# Fitting a nanobody to a mixed hydrophobic and acidic face of TsaE

This site on TsaE, a bacterial tRNA threonylcarbamoyladenosine biosynthesis protein, poses an awkward chemical problem. Leucine and isoleucine side chains lie among carboxylates and exposed backbone, so a binder has to cover nonpolar surface without stranding the polar groups beside it. All structures and binding effects here come from computation rather than measurement.

Target sequence: MSRLGCHRNSSRALQGIGGGPPRPSSAELIYQDPLKITEHRIISHSPEETARLGAILGKYLSNGSVIALTGELGSGKTCLTQGIARGLQVPEDLCITSPTYTLVNEYPGRLRLFHVDLYRIEDVAELDEIGLDEIMGSDDVTVIEWAEKIMEALPKECLCISISIVDDHTRDFLLTGCGQTAVDLIEKCLHEFGL

Starting nanobody: QVQLVESGGGLVQAGGSLRLSCAASGSISSFLLMGWYRQAPGKERELVAAIVISIGPKYYADSVKGRFTISRDNAKNTVYLQMNSLKPEDTAVYYCAARYNGEPYYYWGQGTQVTVSS

Folding the sequences together gives this model.
């Protein structure tokens, strides 16, 4: 590989000339995005559609994926997780339930699934005790319910899903993919879900 | 066309603090991402901090983690950068940046100078 691009002398040429930034604040599209982030909305009209969304996500998840779920109680976080477990081929005889008291449940599948529930977490020391950083940094899949509590601790690459209740049967899923892998996952999911 | 106006820069001694503000001409809720970049003389512009407007994840450069905090006030259409424990190497022009969903480019403010003296 050739020695490329590091020209200290060229950066001096950017100094001392009156070619300052645009005024007044007329913004321009002049810079490529260094962060790979995209966002898409999916509406589910039934628990069955929510489970199907989860199954499609699980089908396309790769090792090391972190999925952060936010939303109020009863919004569908566990239903989506059950779908994800199906898409990861977790054996159907294993019951997928929210680990509100155990904090972490582990399931075998196409990729190992860690299901984390932070509902009860009030103290950072509890996160250290369960080894959450090690779990999220592993080659396994991690699904985190109540991820609002750790938003700043999420890895740079993750899929965030915000779930809002629209009515008794309808849920609004806002998918935010952070990093190229998560962006690609969203694209595959939208295509197969029929959007 | 959206306009971004930075303020709050200045000269400060090492160990001090500054708070930068970025006021948008329209609703920031329309952006996917807003954040702060900086460019020191002779260096490339680098990401300092960013926030996903809809759901709130924040990203920080390793060099500023624990010292800088990004936040927002949707009612004022403003994003902030609280800079604590400033070091001489934080000296740069700080730019507010925003990106809409589906666009590959950022909208930039004109920048505000931060100078940290030792």

Residues are numbered sequentially along each chain, with no antibody numbering scheme. Each round makes one substitution in the incumbent, the best design so far.

## CDR3 and the target's N-terminal loop

Bearing Y105T, the binder is predicted to bind with about unchanged strength. The tyrosine rests against target L29, whereas threonine only grazes it in a shifted pose. That contact appears to contribute little, and the starting design remains the incumbent.

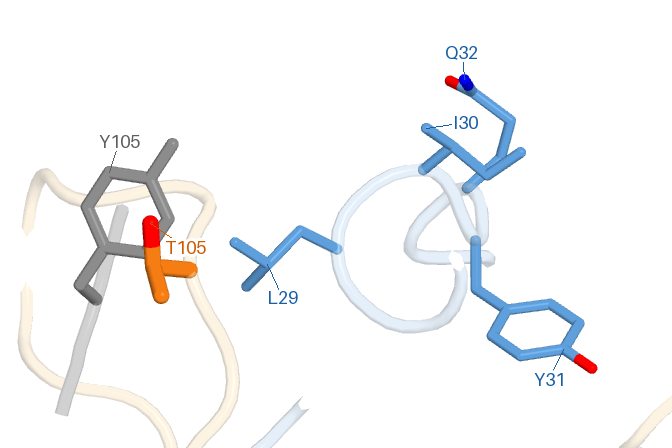
Y105T beside target L29, I30, Y31 and Q32, with the old side chain gray, the new one orange and target residues blue. Throughout, dashed lines are the polar contacts of just the one model drawn; the text counts only contacts that most of the models share.

Under P104V, predicted affinity holds steady. The proline has no consistent partner, while valine reaches target L29. The binder also moves, and its framework R45 forms a salt bridge with target E28. These additions bring no net benefit, so proline stays.

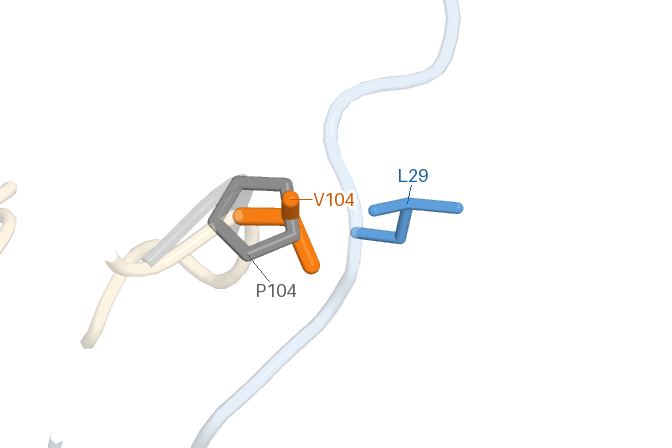
P104V near target L29, with the old binder overlaid on the new pose.

The next round evaluates Y106L, which is modelled to bind about as strongly as the incumbent. Tyrosine both lies against target D33 and hydrogen-bonds to it. Leucine, with no hydroxyl, keeps only the packing as the pose adjusts. The hydrogen bond looks dispensable, but there is no gain to carry forward.

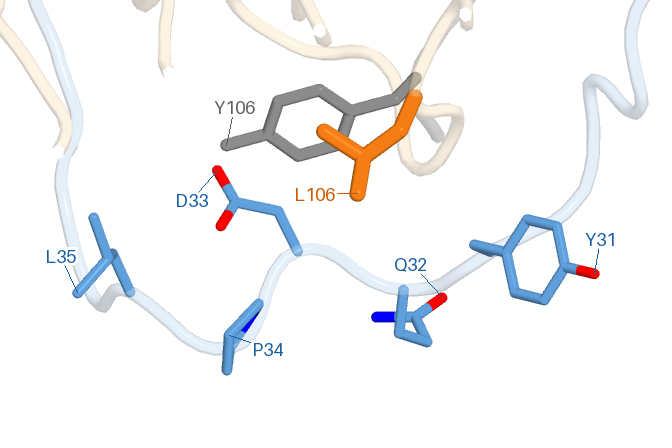
Y106L alongside target Y31 through L35.

If the binder takes Y107Q, it is expected to bind about as strongly as before. The ring's contact with target A27 disappears, glutamine finds no regular partner, and the repositioned binder also loses the contact between its Y105 and target L29. This edge of CDR3 seems forgiving, and the incumbent stands.

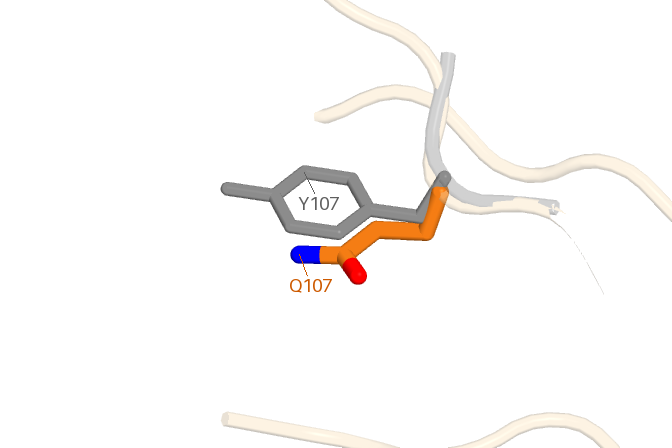
Y107Q with the old binder overlaid on the new pose and no target residue near enough to draw.

## CDR1 and the neighboring CDR3 edge

Were the binder to take on L33R, the predicted result would be a large loss of binding. Binder L33 sits on target L35 and I37, and with arginine there is no reliable pose to inspect. A long, charged side chain probably suits this nonpolar patch badly, even with target D33 nearby.

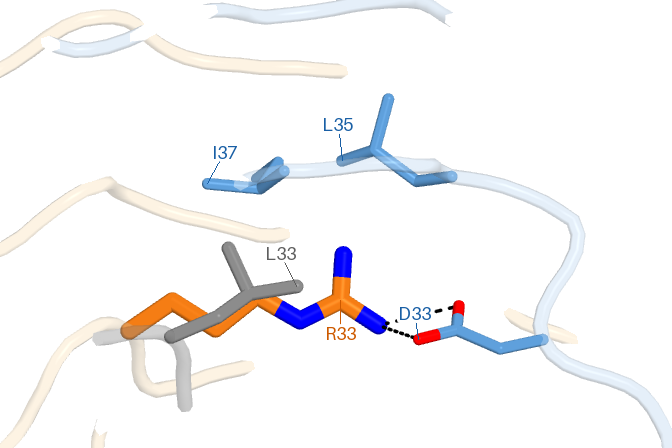
L33R near target D33, L35 and I37.

With L32R, the binder is computed to bind far less strongly. The leucine lies against target I37 and E39. Arginine might seem a natural partner for that glutamate, yet the complex cannot be modelled with confidence. Losing nonpolar cover for target I37 is a plausible cause.

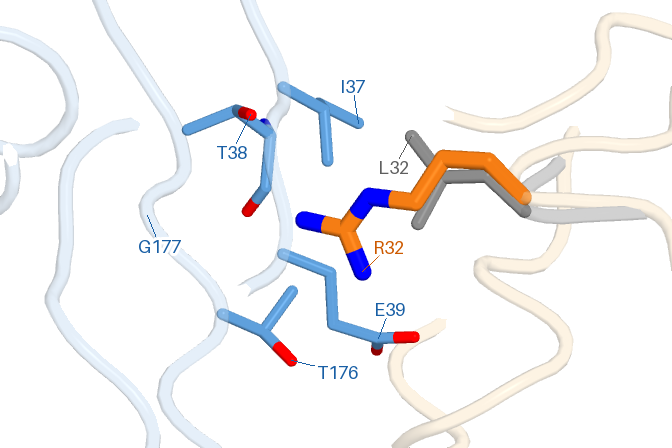
L32R near target I37, T38, E39 and T176, with the variant overlaid on the earlier pose.

Under L32H, predicted affinity drops steeply. Again, leucine's packing on target I37 and E39 gives way to an uncertain pose. Histidine is shorter than arginine and usually neutral, so charge alone is unlikely to explain both results. The position seems to need leucine's nonpolar character or its shape, and the incumbent keeps it.

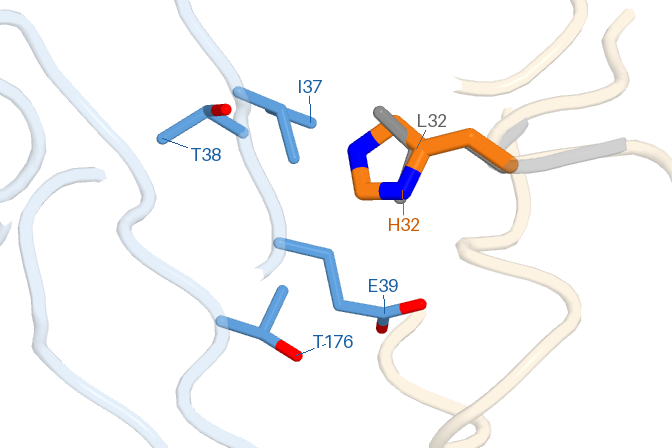
L32H near target I37, T38, E39 and T176, with the variant overlaid on the earlier pose.

L33I gives a binder predicted to match the incumbent. In a shifted pose, isoleucine keeps leucine's contact with target L35 but not the one with I37. An aliphatic group of similar size on target L35 appears sufficient, though it offers no reason to switch.

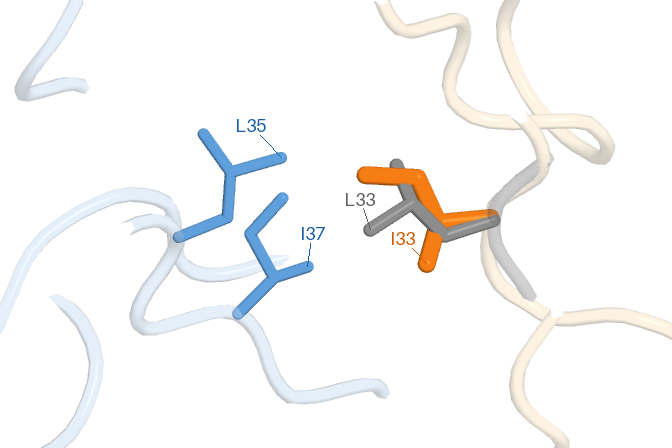
L33I beside target L35 and I37, with the old binder overlaid on the new pose.

If P104I is introduced, the binder should bind about as strongly, according to the prediction. Like valine, isoleucine reaches target L29 where proline has no steady contact. The pose changes, and binder K58 stops packing against target E152. Neither branched residue pays off here, so the starting design is still the incumbent.

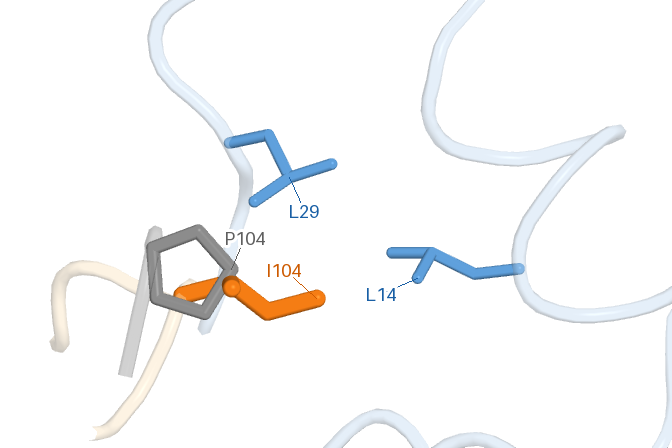
P104I near target L14 and L29, with the old binder overlaid on the new pose.

## CDR2 and the surface around target M151 to C178

Were the binder to carry I53M, the expected result would be an improvement in binding. Neither side chain touches the target consistently, but the pose shifts. Binder S54 gains a hydrogen bond to target T176, binder I55 trades target C160 and T176 for M151, and binder P57 moves from target M151 to L154.

The effect is presumably indirect, perhaps through how CDR2 sits, and the contacts do not single out a cause. I53M enters the incumbent.

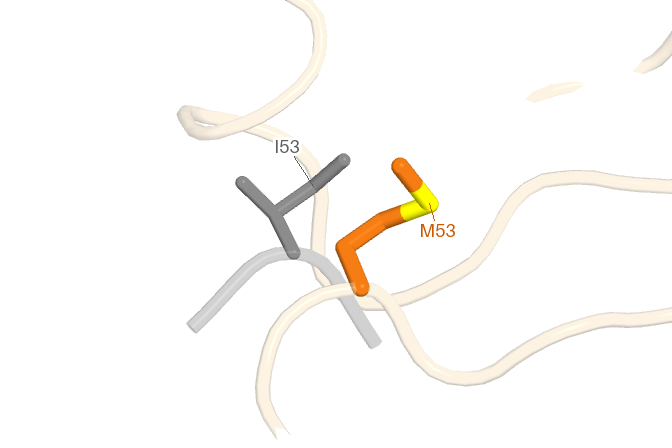
I53M, with no target residue close enough to be shown.

Bearing P57K as well, the binder is predicted to bind more strongly. Proline lies against target L154, P155, K156, C158 and C178. Lysine keeps the packing on K156, C158 and C178, adds M151, and hydrogen-bonds to the backbone of L154 and P155. It probably suits this spot because its hydrocarbon stem covers nonpolar surface while its amine can donate to backbone carbonyls, which proline cannot do.

Elsewhere, binder Q1, V52 and I55 pick up target P24, I37 and C160, respectively. Binder S54 loses its bond to target T176, and binder I55 and K58 stop packing on target M151 and E152. The incumbent now carries I53M and P57K.

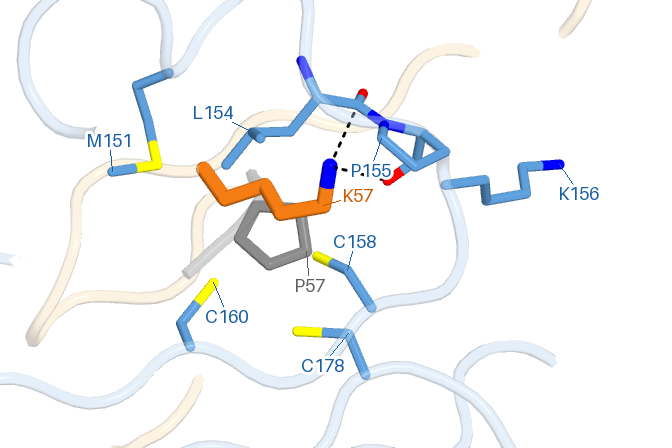
P57K among target M151, L154, P155, K156, C158, C160 and C178.

Under A50Y, predicted affinity goes down. Alanine just brushes target L35, while tyrosine presses on both L35 and I37. Binder Y105 gains target P24, but binder L47 loses target P34. Binder K57 gives up its bond to the target L154 backbone and its packing on K156, bonding to the K156 backbone instead. The ring may be crowding its neighbors out of better positions, so alanine stays.

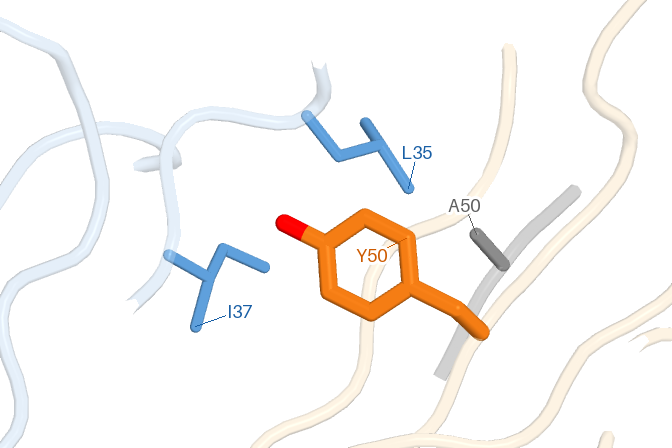
A50Y next to target L35 and I37.

Evaluated next, K57Q is predicted to bind more weakly than the incumbent. Glutamine keeps the hydrogen bond to the target P155 backbone but loses the one to L154, along with all of lysine's packing. A new contact between binder W108 and target I30 does not compensate. A donor alone seems insufficient without lysine's reach and perhaps its charge, and K57 is retained.

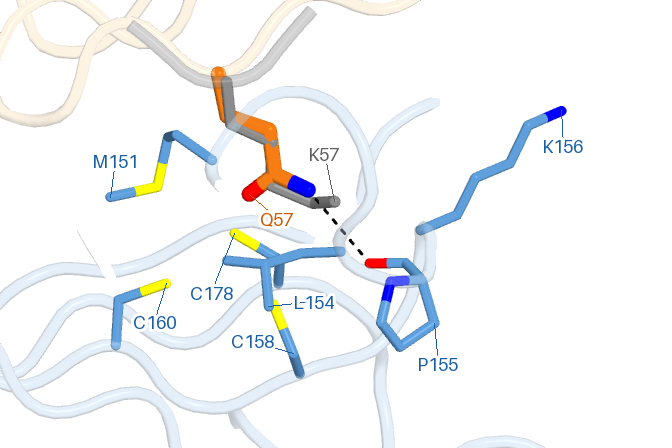
K57Q among target M151, L154, P155, K156, C158, C160 and C178.

## The target's L35 and I37 patch and its rim

If the incumbent takes L33Y, it is expected to bind less strongly. Tyrosine preserves leucine's contact with target L35 and adds a hydrogen bond to target D33, while binder I55 and R99 gain packing on target M151 and I30. However, binder V52 leaves target I37, binder R99 loses its bond to that residue's backbone, and binder Y106 stops packing on target D33.

Taken with the arginine and isoleucine results, this suggests a space suited to a medium-sized aliphatic residue. Leucine remains.

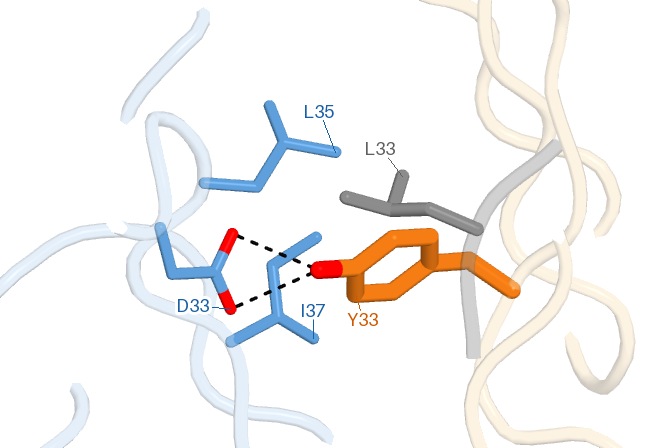
L33Y beside target D33, L35 and I37.

Were Y59L introduced, the computed result would be a loss of binding. Tyrosine spans target L35, I37 and K156 and hydrogen-bonds to the K156 backbone. Leucine hardly reaches any of them and has no hydroxyl. Binder D62 gains a salt bridge with target K156, but binder V52 loses target I37 and binder K57 loses its bond to the target L154 backbone. Both ring and hydroxyl may matter, and tyrosine is kept.

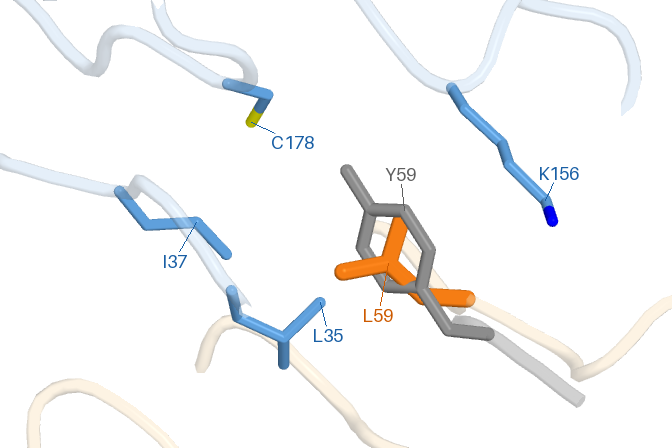
Y59L near target L35, I37, K156 and C178.

Bearing Y105I, the binder binds with about unchanged predicted strength. In the incumbent, tyrosine lies against target R23, E28 and L29, whereas isoleucine contacts A27 and L29. Binder P104 gains target D33, while binder Q1 and V52 lose target P24 and I37. As with threonine, the ring appears replaceable, and the incumbent is unchanged.

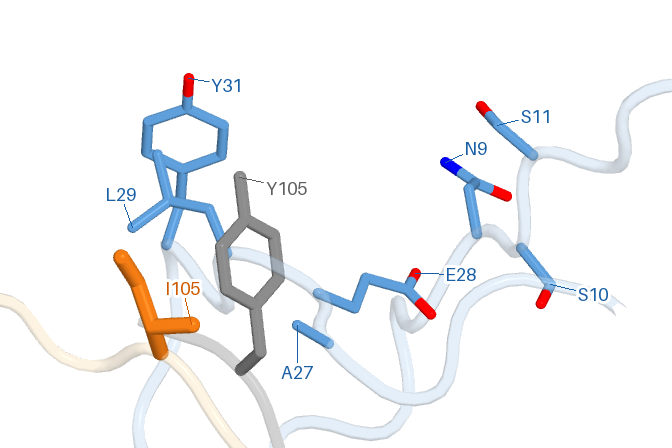
Y105I near target A27, E28, L29 and Y31.

## What this surface asks of a binder

The best design overall carries I53M and P57K and is predicted to bind far more strongly than the starting nanobody.

Final sequence: QVQLVESGGGLVQAGGSLRLSCAASGSISSFLLMGWYRQAPGKERELVAAIVMSIGKKYYADSVKGRFTISRDNAKNTVYLQMNSLKPEDTAVYYCAARYNGEPYYYWGQGTQVTVSS

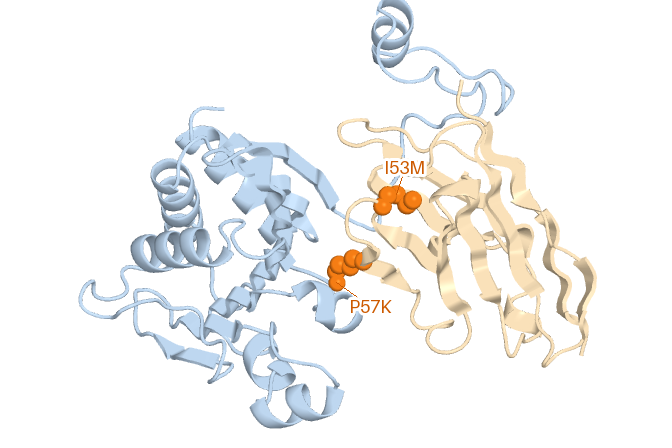
The whole final complex, with the target pale blue, the binder pale orange and the side chains that differ from the start as orange spheres.

The predictions favor nonpolar cover for target L35 and I37, supplied by leucine at binder position 32 and leucine or isoleucine at 33. Tyrosine at binder position 59 links that patch to target K156. At 57, they favor lysine, which both packs and donates to the target L154 and P155 backbone. Methionine at 53 seems to help indirectly.

Binder R99 and K58 form salt bridges with target D33 and E152, and binder S54 and N101 hydrogen-bond to target E39, though no round tests their importance. Binder positions 104 to 107 tolerate every replacement tried, without a predicted gain.

The substitutions to avoid are arginine or histidine at binder position 32, arginine or tyrosine at 33, tyrosine at 50, glutamine in place of K57, and leucine at 59. Around target L35 and I37, the predictions favor preserving the fit of neighboring residues over adding a contact with a bulkier side chain.